# Shaping a nanobody against a clostridial DUF2185 protein

Our target is a DUF2185 domain-containing protein from Clostridia, and the sequence here may be just one domain of it. The site is a patch of beta strands, rich in aromatic and aliphatic side chains, along with more polar loops and a little helix.

The target sequence: MKMNFFTALSRRKNDCTNFPFSDKPNTACFTCSHVLEEHKPILYVSHDEDGYWSFLCGGSHTEKEMRLVALSEILDIDGSMADLAGLDYGQYAEAEDEKGNWVVGRE

The starting nanobody: QLQLVESGGGLVQAGGSMRLSCAASGFTGIGAMGWHRQAPGKQRELVAKISSGGADYDDSVKGRFTISRDNTKNTVYLQMNSLKVEDTAVYYCAADFSNPRYGIRYWGQGTQVTVSS

Modelled complex:
């Protein structure tokens, strides 16, 4: 059961660039064809131990469904992703729907 | 989207040198870049790869080839010295984006290197 708490996350402040992530806007990150091409909502976000970000739909994925985009393109698709910019290395967040009720975990 | 453009190939005499370049455009944060080659009738094989952890080389090219990367130009280079006829192949640039769960590799179109005796 998902909780409505989002208290474990802290936002990172931009260095006067107004970009919400510490990564540069043209940093490559993972998404899926369901988000990018079928316009399904982003419901899973991870910041892996090597520093890559992933922004995926809530379903299952094969490698053929994976896509790379710039981090700034993710914000163009869903500006609320700025709220998750504080995920630390090795953290992930999941939501059941678009209401923004994220549950944070570690791998 | 990422694009990889190789240049620098051509004809060279055995014992000679050649430098290949591969310019990447579109993204930053490329984890590793490298060179693979495919000789006629052979499978594509790794030649050299460079990442934050350093450079790795196939045994057949160690001491003769040097891979380097200019992050300001988003470009990888392969300096090939003491070339042998056996080095004749199409050379492909590769860029790898991978984490523990996912990997995506992009390939260039290839550039021909021909070493004549």
């Amino acid at each position: 059961m998902k909780m409505n708490f989002f208290t474990a996350l802290s936002r990172r402040k931009n260095d006067c660039t107004n970009f919400p992530f510490s990564d540069k806007p043209n940093t490559a990150c993972f998404t899926c064809s369901h988000v990018l091409e079928e316009h399904k909502p982003i419901l899973y976000v991870s910041h892996d131990e090597d520093g890559y970000w992933s922004f995926l739909c809530g379903g299952s994925h094969t490698e053929k469904e994976m896509r790379l985009v710039a981090l700034s393109e993710i914000l163009d698709i869903d500006g609320s992703m700025a709220d998750l910019a504080g995920l630390d290395y090795g953290q992930y967040a999941e939501a059941e729907d678009e209401k923004g009720n994220w549950v944070v975990g570690r791998e | 989207q990422l694009q990889l453009v190789e240049s620098g190939g051509g004809l060279v005499q055995a014992g000679g040198s050649m430098r290949l370049s591969c310019a990447a455009s579109g993204f930053t944060g490329i984890g590793a870049m490298g060179w693979h080659r495919q000789a006629p009738g052979k499978q594509r094989e790794l030649v050299a790869k460079i990442s934050s952890g350093g450079a790795d080389y196939d045994d057949s090219v160690k001491g003769r080839f040097t891979i380097s990367r200019d992050n300001t130009k988003n470009t990888v280079y392969l300096q090939m010295n003491s070339l042998k006829v056996e080095d004749t192949a199409v050379y492909y640039c590769a860029a790898d984006f991978s984490n523990p769960r996912y990997g995506i590799r992009y390939w260039g179109q290839g550039t021909q290197v021909t070493v004549s005796s």

Every structure and binding effect we discuss is computed, with nothing measured. Residues are numbered sequentially along each chain, without an antibody numbering scheme.

At the start, the binder's CDR1 rests F27 on target A28, L68, V69 and A70, and hydrogen-bonds through its backbone to target N26, A28 and Y52. CDR3 spreads F97, Y102, I104 and Y106 over a surface that includes target F30, Y52, M66 and L68. Each mutant is made from the best design so far, which we call the parent.

## 1. N99H/Y102M

We begin in CDR3 with N99H/Y102M, which scores below the parent. In the parent, N99 lies against target D48, and Y102 against target F30 and M66. The mutant cannot be placed reliably, so we have no new contacts to inspect. Methionine may be a poor stand-in for a flat ring, but either substitution could be responsible.

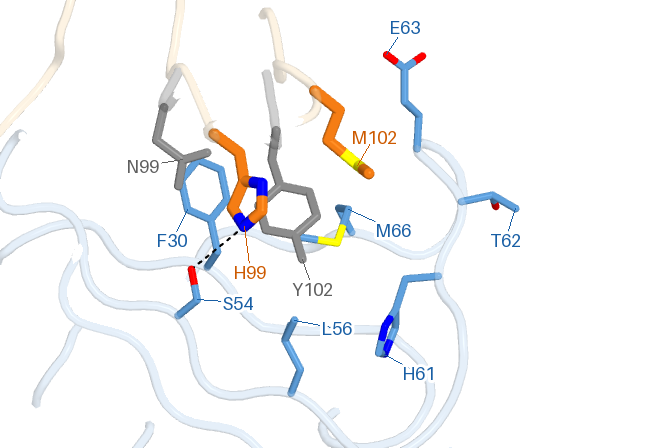
N99H/Y102M, with old side chains in gray, new ones in orange, and target residues including F30, L56 and M66 in blue. Throughout, dashed lines are the polar contacts of just the one model drawn; a bond that most other predictions lack is treated as absent in the text.

## 2. S98N/Y102R

S98N/Y102R is predicted to bind more weakly. The parent's S98 only grazes target F30 and Y52, whereas Y102 sits on target F30 and M66. A charged arginine plausibly suits those nonpolar neighbours badly, though with paired substitutions and no dependable model, that is an inference.

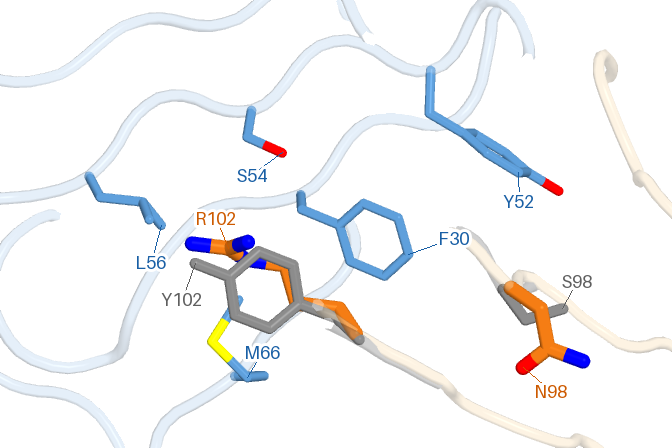
S98N/Y102R beside target F30, Y52 and M66.

## 3. G26Q/F27S

Over in CDR1, G26Q/F27S is predicted to bind worse, and its position on the target is uncertain. Binder G26 hardly reaches target N26, but F27 covers the nonpolar patch of target A28, L68, V69 and A70. Serine is probably too small and polar for that job, and losing glycine's flexibility may also matter.

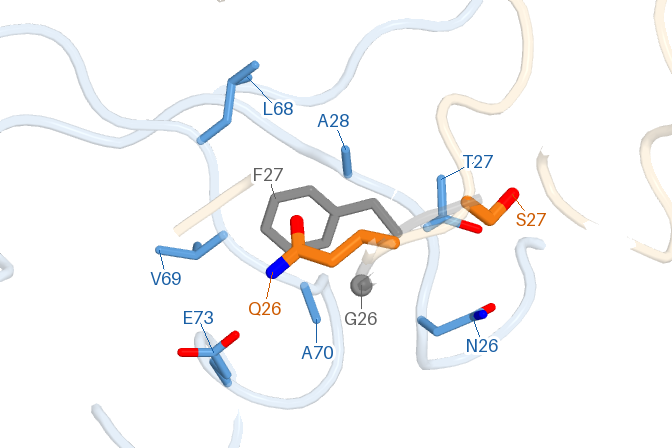
G26Q/F27S with target N26, A28, L68, V69 and A70.

## 4. T28H/R101K

With T28H/R101K, the design scores below the parent. There, the backbone of T28 hydrogen-bonds to the backbone of target N26 and A28, and R101 forms a salt bridge with target E107. Lysine keeps the charge with less reach, and histidine adds a ring beside the paired backbones. No trustworthy arrangement emerges to tell us which matters.

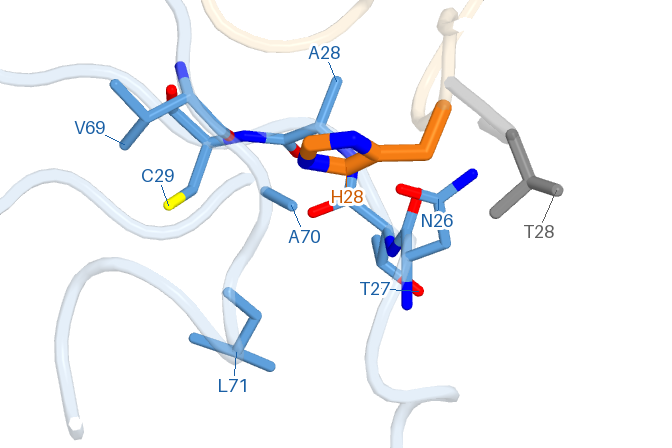
T28H, laid onto the parent's pose, near target N26, T27 and A28.

## 5. F27L

The single substitution F27L is predicted to bind more tightly. Leucine keeps phenylalanine's contacts with target A28, L68 and A70 and gives up target V69. Notice that the contacts alone do not explain the gain. Perhaps a smaller, branched hydrophobe fits this patch more comfortably than a rigid ring. We carry F27L forward.

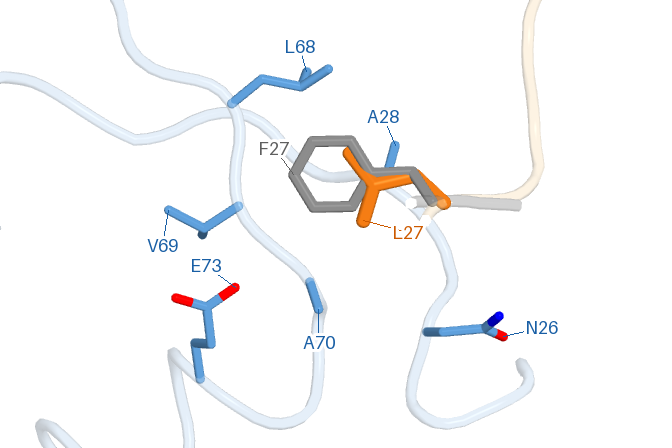
F27L among target A28, L68, V69 and A70.

## 6. T28V/I30E

T28V/I30E scores below our new parent. V28 preserves the backbone pairing and adds contact with target N26, while binder L27 reaches target V69. Where I30 only brushes target Y52, E30 bonds to it through its backbone, but binder G29 loses its own bond to that tyrosine. The cost may come from this rearrangement, the new charge, or the loss of threonine's hydroxyl.

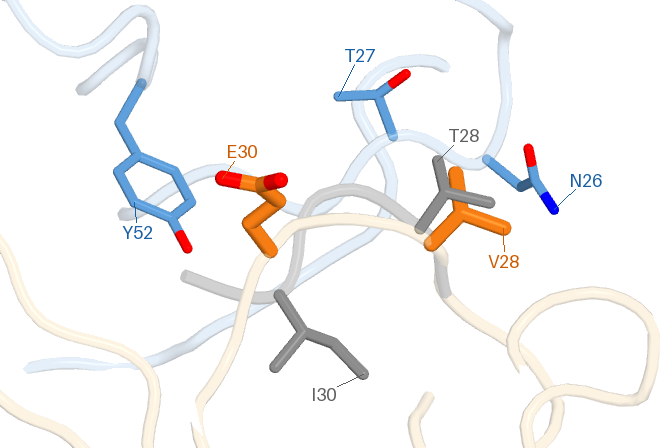
T28V/I30E next to target N26, T27 and Y52.

## 7. T28N

T28N scores about level with the parent. Asparagine keeps the backbone hydrogen bonds to target N26 and A28 and also leans on target N26. That extra touch brings no evident benefit, which suggests the backbone does most of the work here. The parent stays as it is.

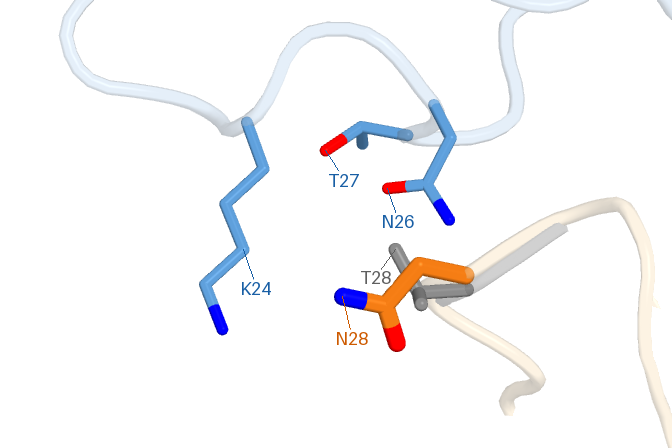
T28N with target K24, N26 and T27.

## 8. Y102T/G103R

Back in CDR3, Y102T/G103R is predicted to bind far more weakly. In this parent, Y102 lies across target F30, L56 and M66, and G103 just skims target E63. The mutant has no well-defined placement. Threonine presumably cannot span the same surface, and arginine may crowd or stiffen the loop.

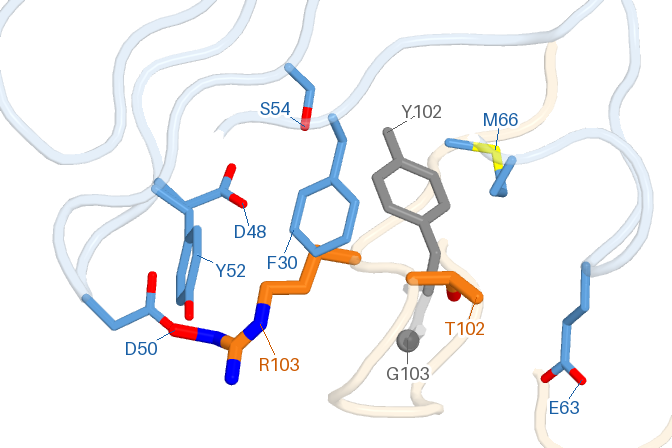
Y102T/G103R near target F30, E63 and M66.

## 9. L27S

L27S scores far below the parent. It removes the leucine that covers target A28, L68 and A70, and the complex can no longer be modelled with confidence. This time serine arrives alone, so we can assign the loss to position 27. The likely reason is that this patch needs a substantial nonpolar partner.

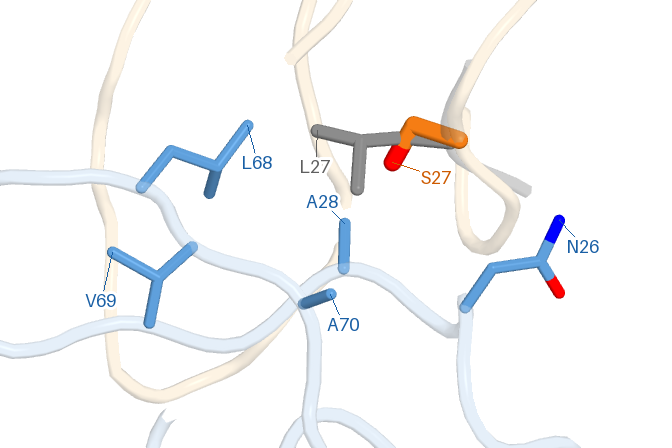
L27S, overlaid on the parent's pose, with target A28, L68, V69 and A70.

## 10. F97P

F97P is predicted to bind much worse, with no convincing bound arrangement. The parent's F97 touches target A28, Y52 and L68, all of which CDR1 also engages. Proline removes the aromatic ring and restricts the backbone, so it may spoil both this shared packing and the shape of CDR3.

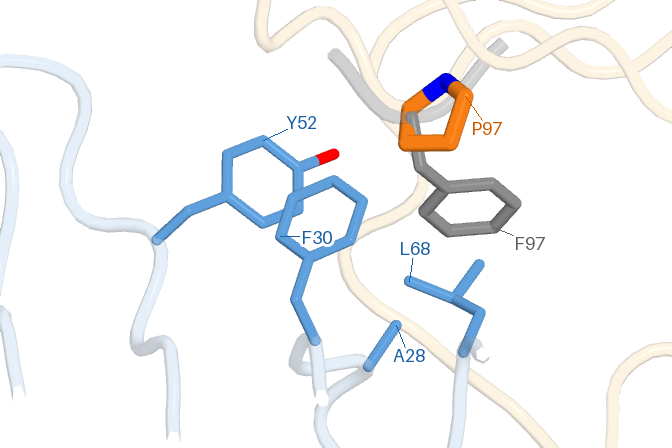
F97P beside target A28, F30, Y52 and L68.

## 11. T28N/G29I

Now T28N/G29I, which scores above the parent. N28 again keeps the backbone pairing and touches target N26. I29 gives up glycine's backbone bond to target Y52 and makes only glancing contact with that residue and target A28.

So look at the neighbours. Binder I30 now settles against target T27 and G51, and L27 reaches target V69, although CDR3 loses some packing on target A28, L56 and M66. Since T28N alone is neutral, G29I appears to make the difference, perhaps by reshaping CDR1. Both substitutions go forward.

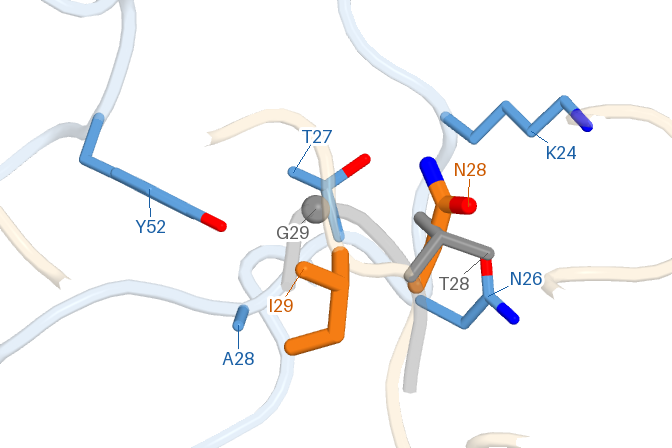
T28N/G29I with target N26, T27, A28 and Y52.

## 12. N99T/R101F

N99T/R101F is predicted to bind far more tightly. By now, the parent's N99 only brushes target F30 and M66, and R101, without its starting salt bridge, sits loosely by target Y44, L56 and H61. In the mutant, T99 rests against target F30 and M66, and F101 against target L56. Between them, binder P100 gains target Y44 and S54. Binder F97 also recovers target A28, while Y102 leaves target M66.

Threonine's methyl group and phenylalanine's ring plausibly suit these largely nonpolar strands better than an amide and a charge. We cannot divide the credit, and both join the parent.

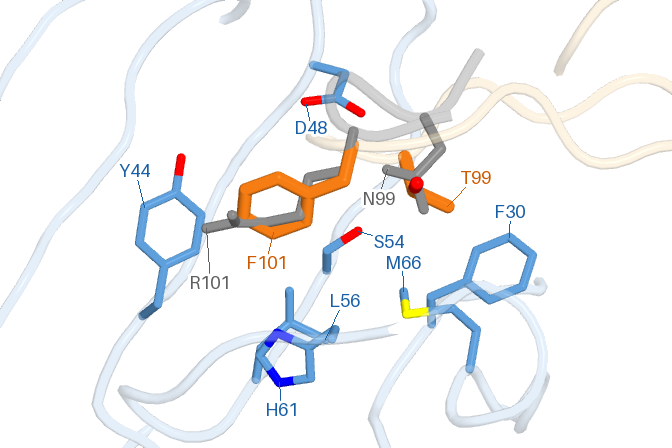
N99T/R101F near target F30, Y44, L56 and M66.

## 13. I30L/F101M

I30L/F101M scores far below this parent. L30 reproduces isoleucine's contacts with target T27, G51 and Y52, but M101 finds no lasting partner where F101 has target L56. Binder T99 loses target M66, P100 loses target Y44, and L2 loses target L68, although Y102 regains target M66. The contacts point toward the missing ring, without clearing I30L.

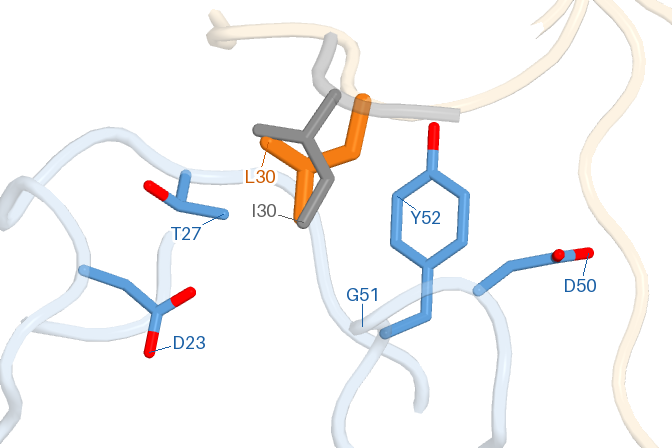
I30L beside target T27, G51 and Y52.

## 14. N28W

On its own, N28W is predicted to bind much more weakly. Besides pairing its backbone, the parent's N28 now nestles against target N26 and T27 and hydrogen-bonds to the latter. We get no reliable view of the mutant, but tryptophan may be too bulky where the chains run so close.

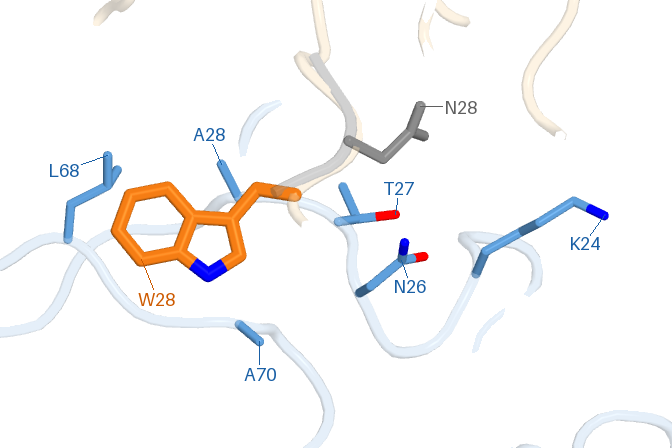
N28W with target K24, N26, T27 and A28.

## 15. T99G/P100K

T99G/P100K is predicted to bind far worse. Glycine drops threonine's packing on target F30 and M66, and binder F97 loses target A28. K100 trades proline's contacts with target Y44 and S54 for contact with target D48 and a salt bridge to target E107. Apparently the new charge pair cannot repay the lost packing, and the loop may also be floppier.

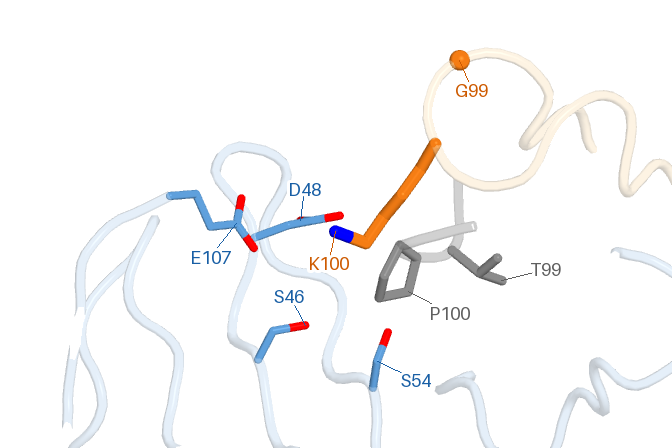
T99G/P100K, with the parent laid onto the mutant's pose, near target S46, D48, S54 and E107.

## 16. G31K/Y102R

The mutant G31K/Y102R scores far below the parent. There, the backbone of G31 bonds to target Y52. Y102 now lies along target H61, T62 and E63 and hydrogen-bonds to the backbone of that histidine. You might expect target E63 to welcome arginine, yet no credible complex appears. Either losing the ring or crowding target Y52 with lysine could be the cause.

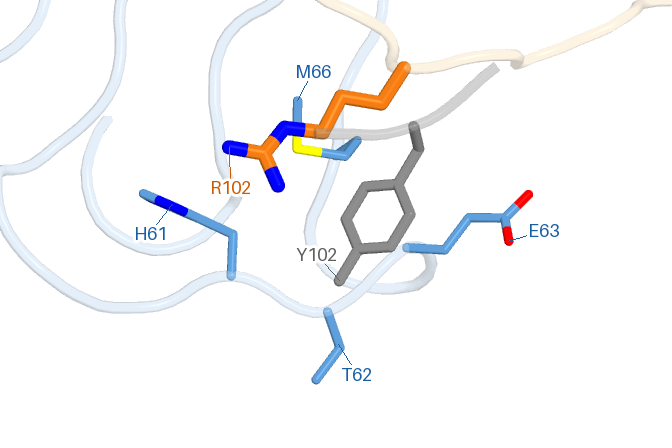
Y102R, laid onto the parent's pose, with target H61, T62, E63 and M66.

## 17. A55T/T99N

A55T/T99N is predicted to bind far more weakly. Position 55, in CDR2, makes no consistent target contact before or after. N99 keeps target F30 but loses target M66, and binder P100 shifts from target Y44 and S54 to E107. Binder L2 loses target L68, while F101 and Y102 pick up target Y44 and M66, respectively. This suggests threonine helps seat CDR3, though an indirect effect of A55T remains possible.

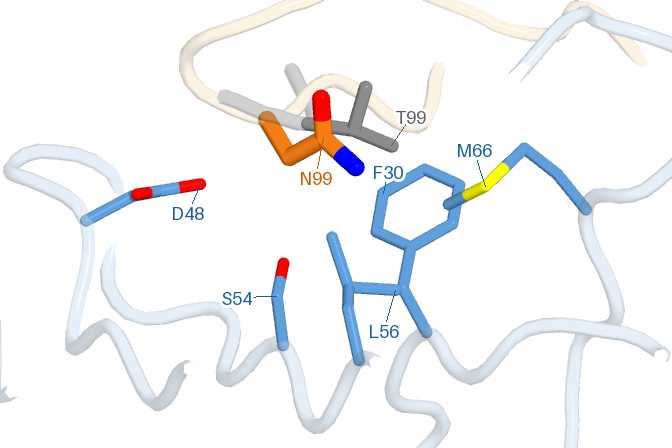
T99N beside target F30, S54 and M66.

## The best design and what this target wants

The best design is mutant 12, carrying F27L/T28N/G29I/N99T/R101F. It is predicted to bind far better than the start, and its interface is modelled with confidence.

Its sequence: QLQLVESGGGLVQAGGSMRLSCAASGLNIIGAMGWHRQAPGKQRELVAKISSGGADYDDSVKGRFTISRDNTKNTVYLQMNSLKVEDTAVYYCAADFSTPFYGIRYWGQGTQVTVSS

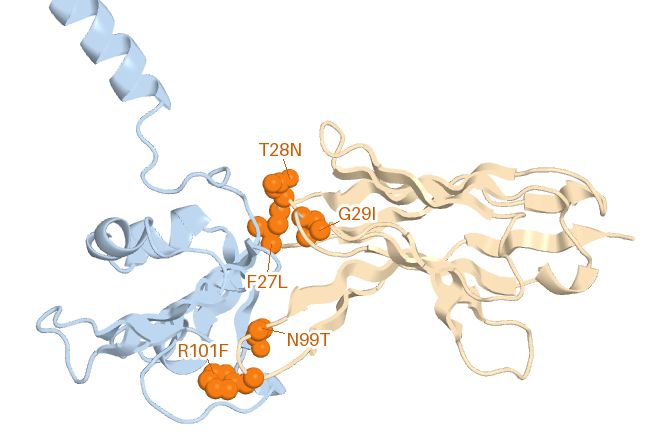
The whole final complex, with the target in pale blue, the binder in pale orange, and side chains that differ from the start as orange spheres.

In CDR1, the predictions favor a hydrophobe at position 27 against target A28, L68, V69 and A70, with leucine ahead of phenylalanine. Position 28 pairs with the target backbone and accepts a compact polar residue, threonine or asparagine. Isoleucine at 29 seems to help indirectly, while binder I30 and G31 hold target Y52 through their backbones.

In CDR3, they favor mostly nonpolar cover for the strands. That means binder F97 on target A28, F30, Y52 and L68, T99 on target F30 and M66, P100 on target Y44 and S54, and F101 on target L56, with Y102 alongside target H61 to E63. The evidence for positions 99 to 102 comes entirely from paired substitutions, and the supporting contacts of binder L2, I104 and Y106 go untested.

The predictions argue most directly against serine at 27, tryptophan at 28 and proline at 97. More tentatively, they discourage removing the rings at 101 and 102, or exchanging close packing on the strands for a salt bridge.